The starting design is an antibody Fv set against an acylphosphatase from Bacteria division CPR2. Its VH loops lie along a loop of the target, while VL reaches over the adjoining helix.

Target: MVKRLHLLVKGDVRGVFYRHHASKKARDLKLTGRIRNEANGDVSISVEGESDALKDFVDWAWEGSPMAEVADVDTTESEAISEFEDFQII

Starting design: VH: QVQLVQSGAEVKKPGASVKVSCRASGYTITDYYNHWVRQAPGQGLEWMGWSSPKRKKINYTQKFQGRVTLTTDTSINTAYMELSRLRPDDTAVYYCARLAPDDDYPDEGKPWGQGTLVTVSS VL: QSVLTQPPSASGSPGQSVTISCTGTSNDEDDIELVSWYQHHPGKAPKLMIYEVNKRASGVPDRFSGSKSGNTASLTVSGLQAEDEADYYCNSLDLWLQEVFGGGTKLTVL

A model of the two together, with the target as the first chain:
Amino acid sequence: MVKRLHLLVKGDVRGVFYRHHASKKARDLKLTGRIRNEANGDVSISVEGESDALKDFVDWAWEGSPMAEVADVDTTESEAISEFEDFQII
Amino acid sequence: QVQLVQSGAEVKKPGASVKVSCRASGYTITDYYNHWVRQAPGQGLEWMGWSSPKRKKINYTQKFQGRVTLTTDTSINTAYMELSRLRPDDTAVYYCARLAPDDDYPDEGKPWGQGTLVTVSS
Amino acid sequence: QSVLTQPPSASGSPGQSVTISCTGTSNDEDDIELVSWYQHHPGKAPKLMIYEVNKRASGVPDRFSGSKSGNTASLTVSGLQAEDEADYYCNSLDLWLQEVFGGGTKLTVL
């Protein structure tokens, strides 16, 4: 079943290539979406794909890149709308 | 505007230590990774390691383990690299730099210091 | 530890194009995606030319370009000029922010 998630990642997640590692993980899981640095230091992610792959992606988001220290991942589910053809860093 | 200025050339004997300073201007050095790279005569660039005072982490190649110490003095915005038990093959130009590709750092914010020649001879 | 292999030398005449390769031996080809290229004139600090495979650093002429194919990154210098004569190093970053430089390529402008 295809779903859509929005993740808001909090913690020490800037300057550690979080977005780059997230993009590699999403591609490995065949997920589409986009990831952005927010002005307040958070990282936001919109991601679509298979339910099991999204679960694995959320699990990864809590681990983060090797140098990240993730404090929280706020996850919101919504209807998949096939918005994305790939996974982009913006 | 962003700049790294290193301490001057040094001549050392084998077995001694050297401490190279790297003063940053235009940014707060403790907020970033501070990389150290050297080039021996006739050789290529060799990455030594980095420090991140913000993350309280240091990383360096195994070649320098036990001989390199990376420190930072926040009051004067300065990073230091100390290399101990010097050998003649440690003769090199030592650079500090902010190298890592960066989704939070502008490309102009990847400065290198001017280099510090360290000569190790008897 | 990753190894980046570059040809030791390259050459071209003024106005020609030269391509310098940088080939990884990585267990995972994704490491090459963060390749940077540095120009180094003896006696000066290295200068960043290209980062993230194909992004040109500020102030670098558009005759310098970067690309990647498989496990090989390339630096292309078109319209060669005398000041392009220098050593060129590729640099890669692993997942733990450890860096490695290629052995360097001496570019001669004939």
């Amino acid at each position: 079943m295809v779903k859509r998630l929005h993740l808001l990642v909090k913690g020490d997640v800037r300057g550690v290539f979080y977005r780059h590692h997230a993009s590699k993980k999403a591609r490995d899981l065949k997920l589409t979406g986009r990831i952005r640095n927010e002005a307040n230091g958070d990282v936001s992610i919109s991601v679509e794909g298979e339910s099991d792959a999204l679960k694995d992606f959320v699990d990864w988001a809590w681990e983060g890149s090797p140098m990240a220290e993730v404090a929280d991942v706020d996850t919101t589910e919504s209807e998949a709308i096939s918005e994305f053809e790939d996974f982009q860093i913006i | 505007q962003v700049q790294l200025v290193q301490s001057g050339a040094e001549v050392k004997k084998p077995g001694a230590s050297v401490k190279v300073s790297c003063r940053a201007s235009g940014y707060t050095i403790t907020d970033y990774y501070n990389h150290w790279v050297r080039q021996a005569p006739g050789q290529g660039l060799e990455w030594m390691g980095w420090s991140s005072p913000k993350r309280k982490k240091i990383n360096y190649t195994q070649k320098f383990q036990g001989r390199v110490t990376l420190t930072t003095d926040t009051s004067i915005n300065t990073a230091y690299m100390e290399l101990s038990r010097l050998r003649p093959d440690d003769t090199a130009v030592y650079y500090c730099a902010r190298l890592a590709p960066d989704d939070d750092y502008p490309d102009e914010g990847k400065p290198w210091g001017q280099g510090t020649l360290v000569t190790v001879s008897s | 530890q990753s190894v980046l292999t570059q040809p030791p030398s390259a050459s071209g005449s003024p106005g020609q194009s030269v391509t310098i390769s940088c080939t990884g031996t990585s267990n995972d080809e994704d490491d090459i995606e963060l390749v940077s290229w540095y120009q180094h004139h003896p006696g000066k600090a290295p200068k960043l030319m290209i980062y993230e495979v194909n992004k040109r650093a500020s102030g670098v002429p558009d005759r310098f370009s970067g690309s990647k194919s498989g496990n090989t990154a390339s630096l292309t210098v078109s319209g060669l000029q005398a000041e392009d004569e220098a050593d060129y190093y590729c640099n890669s970053l692993d997942l733990w922010l450890q860096e490695v430089f290629g052995g360097g390529t001496k570019l001669t402008v004939l």

Numbering runs sequentially along each chain, not by an antibody scheme. Binder residues are marked VH or VL, and unmarked residues are the target's. None of these binders has been made or tested: the structures and binding effects are all predictions.

At the outset, VH R55 forms a salt bridge with D12, VH D103 with R19, and VH D104 with R14. VH P101, VL L93 and VL L97 gather around F17, while VL L34 and VL L95 meet H20 and H21 on the helix.

Round 1 combines VH R55→K, VH D104→R and VL L93→I, and the predicted effect is negative. The variant cannot be placed reliably, so its contacts are unknown. Putting a positive charge where VH D104 paired with R14 could be repulsive, but no single replacement can be blamed. The starting design remains the current lead.

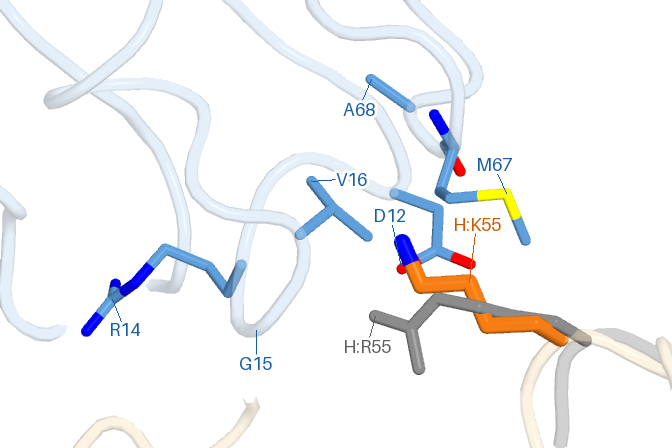
VH R55→K near target D12, R14 and V16, with the old side chain gray, the new one orange and target residues blue. Each close-up shows one of several predicted models, with close polar atoms joined by dashes; some don't hold up in repeat predictions, and the text doesn't count them.

Round 2 brings VH P101→D, VL E33→L and VL L97→V, which together are predicted to improve binding. VL E33 only grazed H20 and K24, whereas leucine rests against S23, R27 and I89, plausibly a better use of that partly nonpolar surface. VH D101 mostly withdraws from F17, and VL V97 keeps F17 but leaves M67. The binder also moves, and VL E29 gains a salt bridge with R27. Credit belongs to the set, which becomes the current lead.

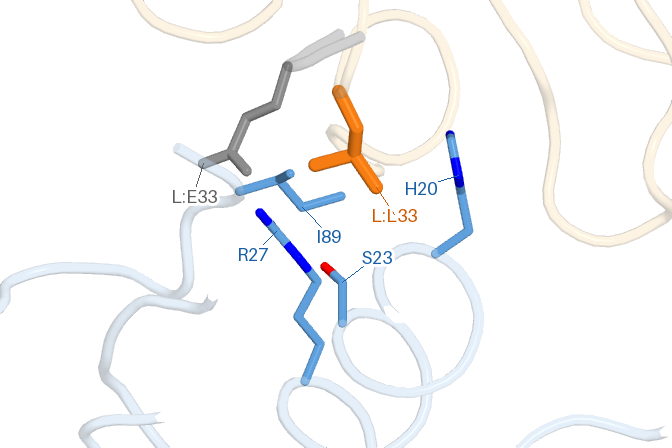
VL E33→L with target H20, S23, R27 and I89.

With VH Y33→K, round 3 is far less likely to bind, by the model. The tyrosine hydrogen-bonded to the G15 backbone and lay against G15, F17 and M67. No dependable placement emerges for the variant; a flexible, charged lysine is presumably a poor substitute for a ring in this nonpolar spot.

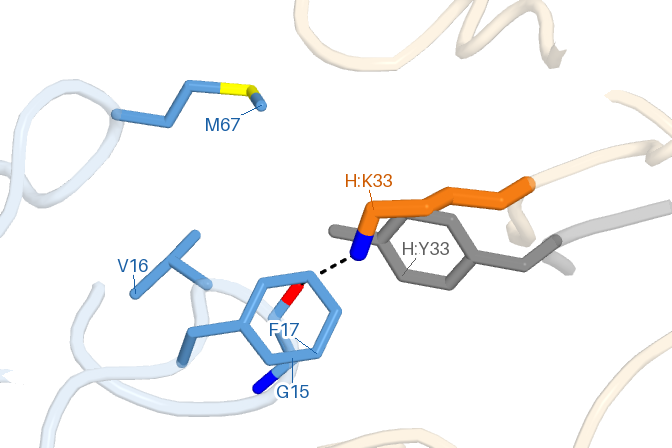
VH Y33→K beside target G15, V16, F17 and M67.

In round 4, VL E52→R comes out behind in the prediction. The glutamate paired with R19, while arginine finds no lasting partner. VH D104 picks up a salt bridge with R19, but that apparently does not make up for the charge reversal.

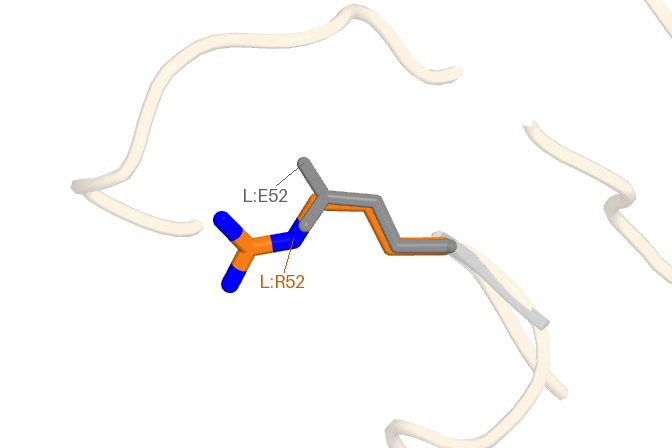
VL E52→R, with no target residue near enough to draw.

Round 5 tries VH R55→Y, and predicted binding is about the same. Arginine paired with D12, hydrogen-bonded to the R14 backbone and touched V16 and M67; tyrosine simply leans on R14 and G15. As the binder resettles, VH K57 takes over D12 and V16, which may explain the tolerance. The current lead keeps its arginine.

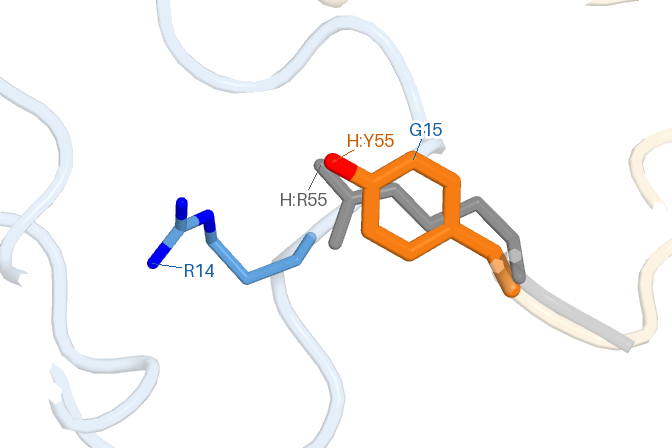
VH R55→Y next to target R14 and G15.

Round 6 makes VH R55→K, VH D102→T and VH D103→E, with a strongly negative predicted effect. Besides the arginine's contacts, this puts at risk VH D102's contact with F17 and VH D103's bonds to the G15 backbone and R19. Lysine and glutamate preserve charge but alter reach, which may matter, though the uncertain structure leaves the cause open.

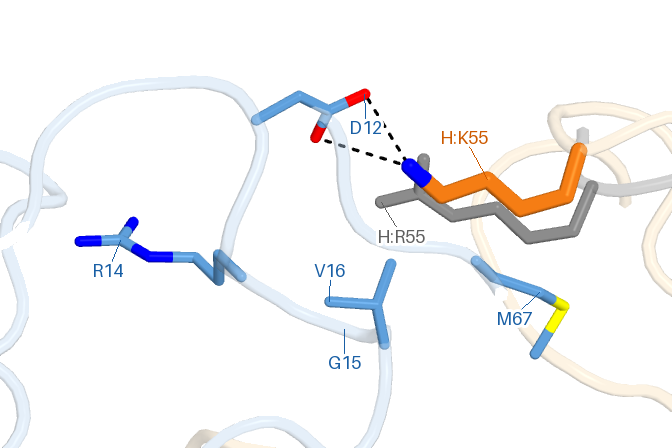
VH R55→K with target D12, R14, V16 and M67.

VH R55→Q, VH D101→L and VL L34→P, in round 7, are predicted to impair binding severely. Again the model finds no convincing arrangement. Glutamine cannot form a salt bridge with D12, and proline could distort the loop where VL L34 met H20 and I89. VH D101 had little target contact to lose, but the three effects cannot be separated.

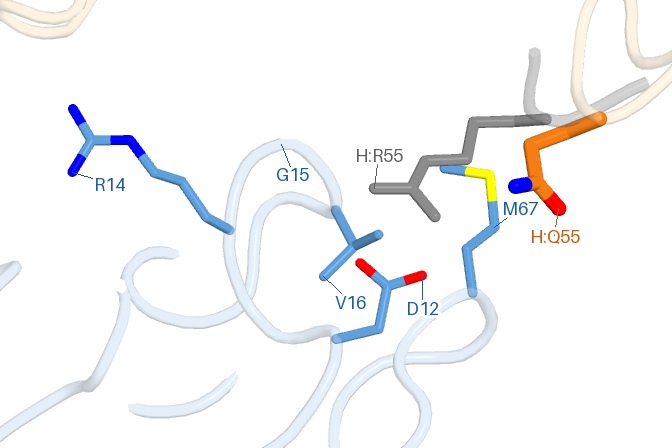
VH R55→Q near target D12, R14, V16 and M67.

Round 8, VL E29→Y, comes out roughly level in the prediction. The glutamate paired with R27 but also sat near the like-charged D86, whereas tyrosine only brushes R27. Losing an attraction and a repulsion together may cancel out. The replacement is not kept.

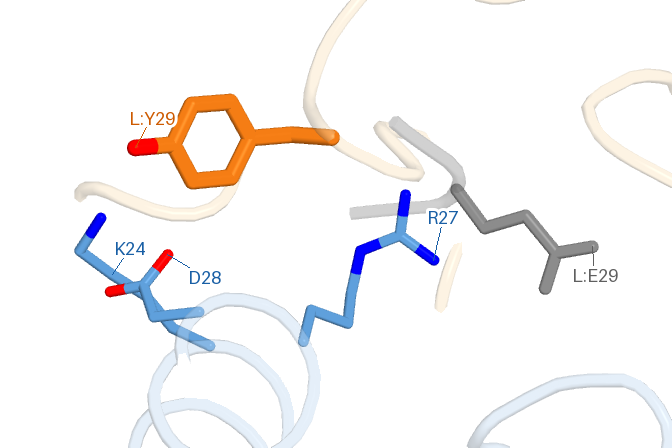
VL E29→Y near target K24, R27 and D28.

In round 9, the VL L93→V variant is predicted to bind more tightly. Leucine touched F17 and H20, and valine touches only F17. The smaller side chain may let the binder seat differently: VH D102 gains a hydrogen bond to the V16 backbone, VH D104 one to N37, and VL D30 pairs with R27, although the VL E52 salt bridge with R19 lapses. This becomes the current lead.

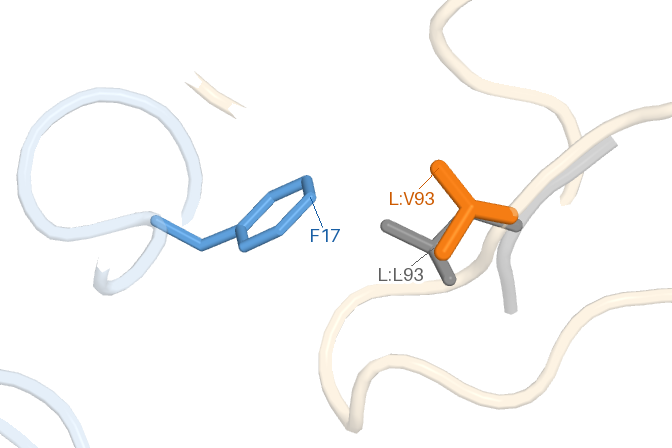
VL L93→V beside target F17.

Round 10 tests VH Y33→F, and the predicted effect is negative. Phenylalanine still touches M67 and adds V16, but without a hydroxyl it cannot hydrogen-bond to the G15 backbone. VH R55 also loses its bond to the R14 backbone. The ring alone seems insufficient.

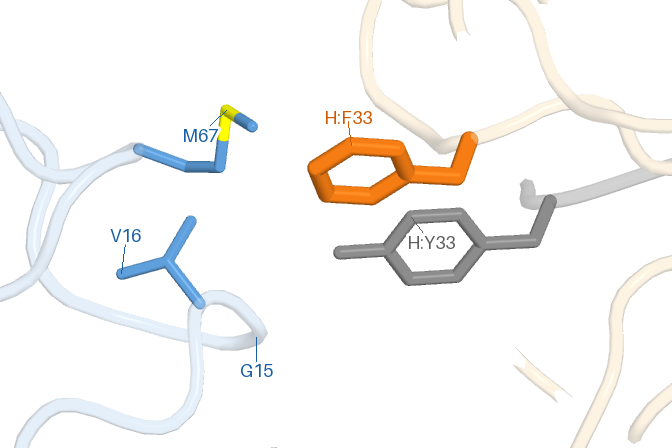
VH Y33→F with target G15, V16 and M67.

VH D102→L puts round 11 far behind in the prediction. In the current lead, this aspartate hydrogen-bonds to the backbone of V16 and F17, pairs with R19 and nestles against G15, F17 and H20. Leucine retains only the F17 contact. Backbone NH groups beside an arginine make a natural home for a carboxylate, and a hydrocarbon probably leaves them unsatisfied.

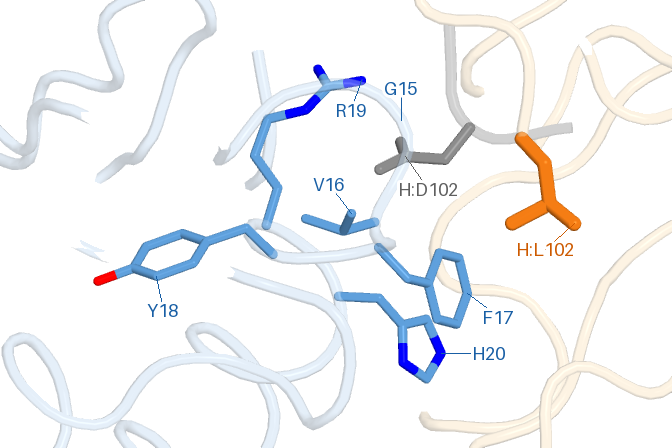
VH D102→L along target G15 through H20.

Round 12 introduces VL D30→G, which is more likely to bind, by the model. The aspartate touched K24 and paired with R27, and glycine makes no stable contact, so the local change does not explain the gain. Added flexibility may permit the repositioning that follows: VH D103 now hydrogen-bonds to the G15 backbone and VH Y33 regains F17, while VH D102 releases G15 and V16. The glycine joins the current lead.

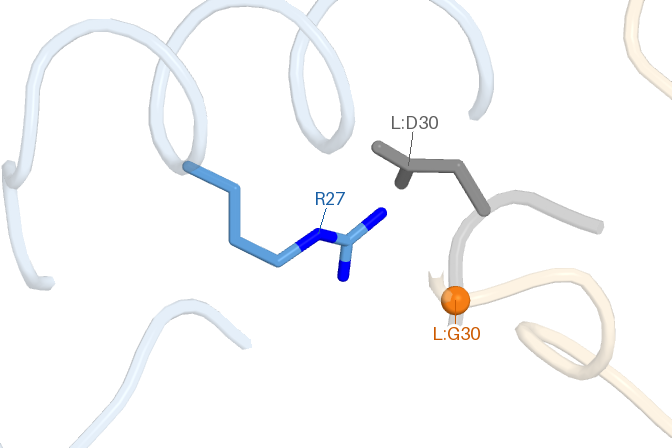
VL D30→G near target R27.

With VH R55→F in round 13, the design is predicted to bind more weakly. The ring keeps V16 and M67 but forfeits the D12 salt bridge and the R14 backbone bond. Unlike in round 5, VH K57 is not seen stepping in, which suggests that leaving D12 unpaired is costly. The current lead stands.

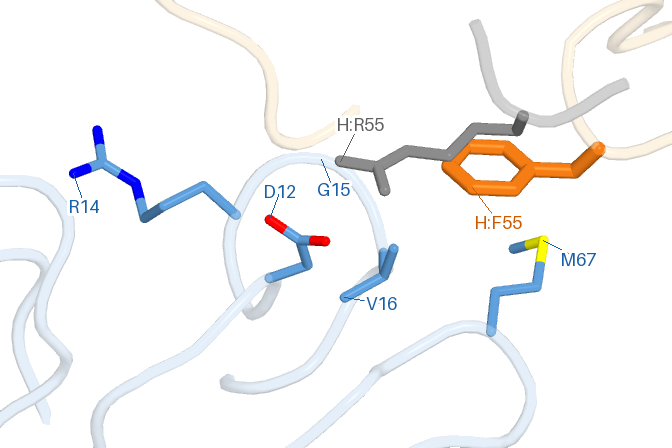
VH R55→F among target D12, R14, V16 and M67.

Round 14, VH P53→V, has essentially no predicted effect. Neither side chain maintains contact with the target, and the proline stays.

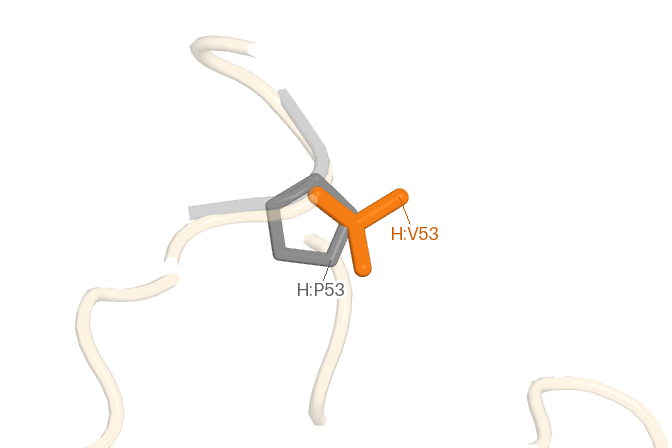
VH P53→V, with no target residue within drawing range.

Round 15 joins VH Y33→F, VH N34→T and VH R55→Y, and is predicted to impair binding greatly. Both new rings find nonpolar contacts, but the old bonds to D12 and the R14 and G15 backbone disappear. VH position 34 does not engage the target either way. VH D103 also loses its hold on G15 and V16, so accumulated polar losses are a plausible cause.

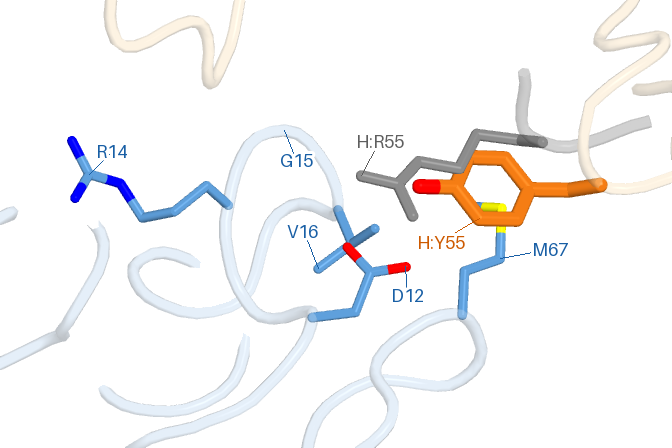
VH R55→Y with target D12, R14, V16 and M67.

In round 16, VH Y33→E leaves the design far less likely to bind, by the model. Glutamate touches M67 but gives up F17 and the G15 hydrogen bond. The binder moves, and VH D103 lets go of G15. As with lysine, a charged chain seems unable to stand in for tyrosine.

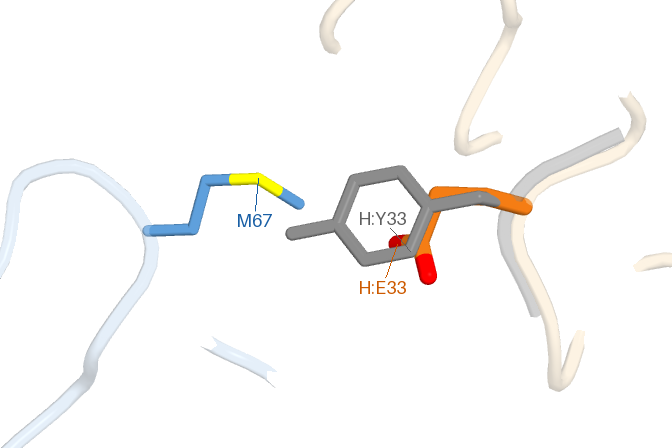
VH Y33→E beside target M67.

The best design overall is the lead from round 12, carrying VH P101→D and VL D30→G, E33→L, L93→V and L97→V. It comes out far ahead of the start in the prediction, with moderate confidence in its modelled interface.

Final design: VH: QVQLVQSGAEVKKPGASVKVSCRASGYTITDYYNHWVRQAPGQGLEWMGWSSPKRKKINYTQKFQGRVTLTTDTSINTAYMELSRLRPDDTAVYYCARLADDDDYPDEGKPWGQGTLVTVSS VL: QSVLTQPPSASGSPGQSVTISCTGTSNDEGDILLVSWYQHHPGKAPKLMIYEVNKRASGVPDRFSGSKSGNTASLTVSGLQAEDEADYYCNSVDLWVQEVFGGGTKLTVL

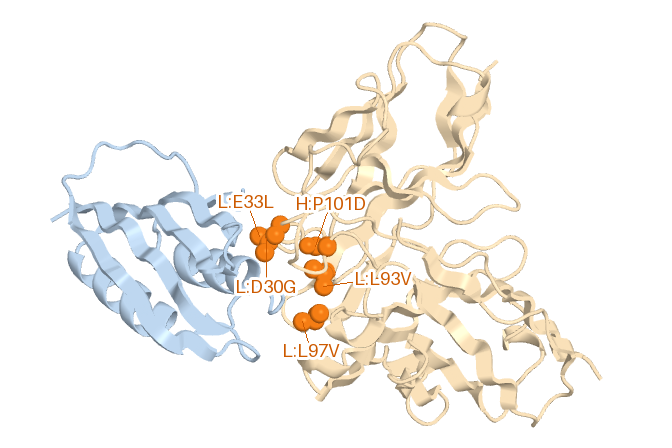
The whole final complex, with the target pale blue, the binder pale orange and side chains that differ from the start as orange spheres.

For this target, the predictions favor an aspartate that meets the G15–F17 backbone and pairs with R19. VH D103 does this in the final design, as VH D102 did earlier. They also favor tyrosine at VH 33, offering a hydroxyl to G15 and a ring to F17, and a positive partner for D12, here VH R55. Acidic VH D104 and VL E52 complement R14 and R19. Compact valines at VL 93 and 97 adjoin F17, while leucines at VL 33, 34 and 95 cover H20, H21, K24 and I89. Salt bridges to R27 appear dispensable, and glycine is preferred to aspartate at VL 30. The predictions argue against charge at VH 33, a positive residue facing R19, and trading the polar bonds along the target's loop for nonpolar contact alone.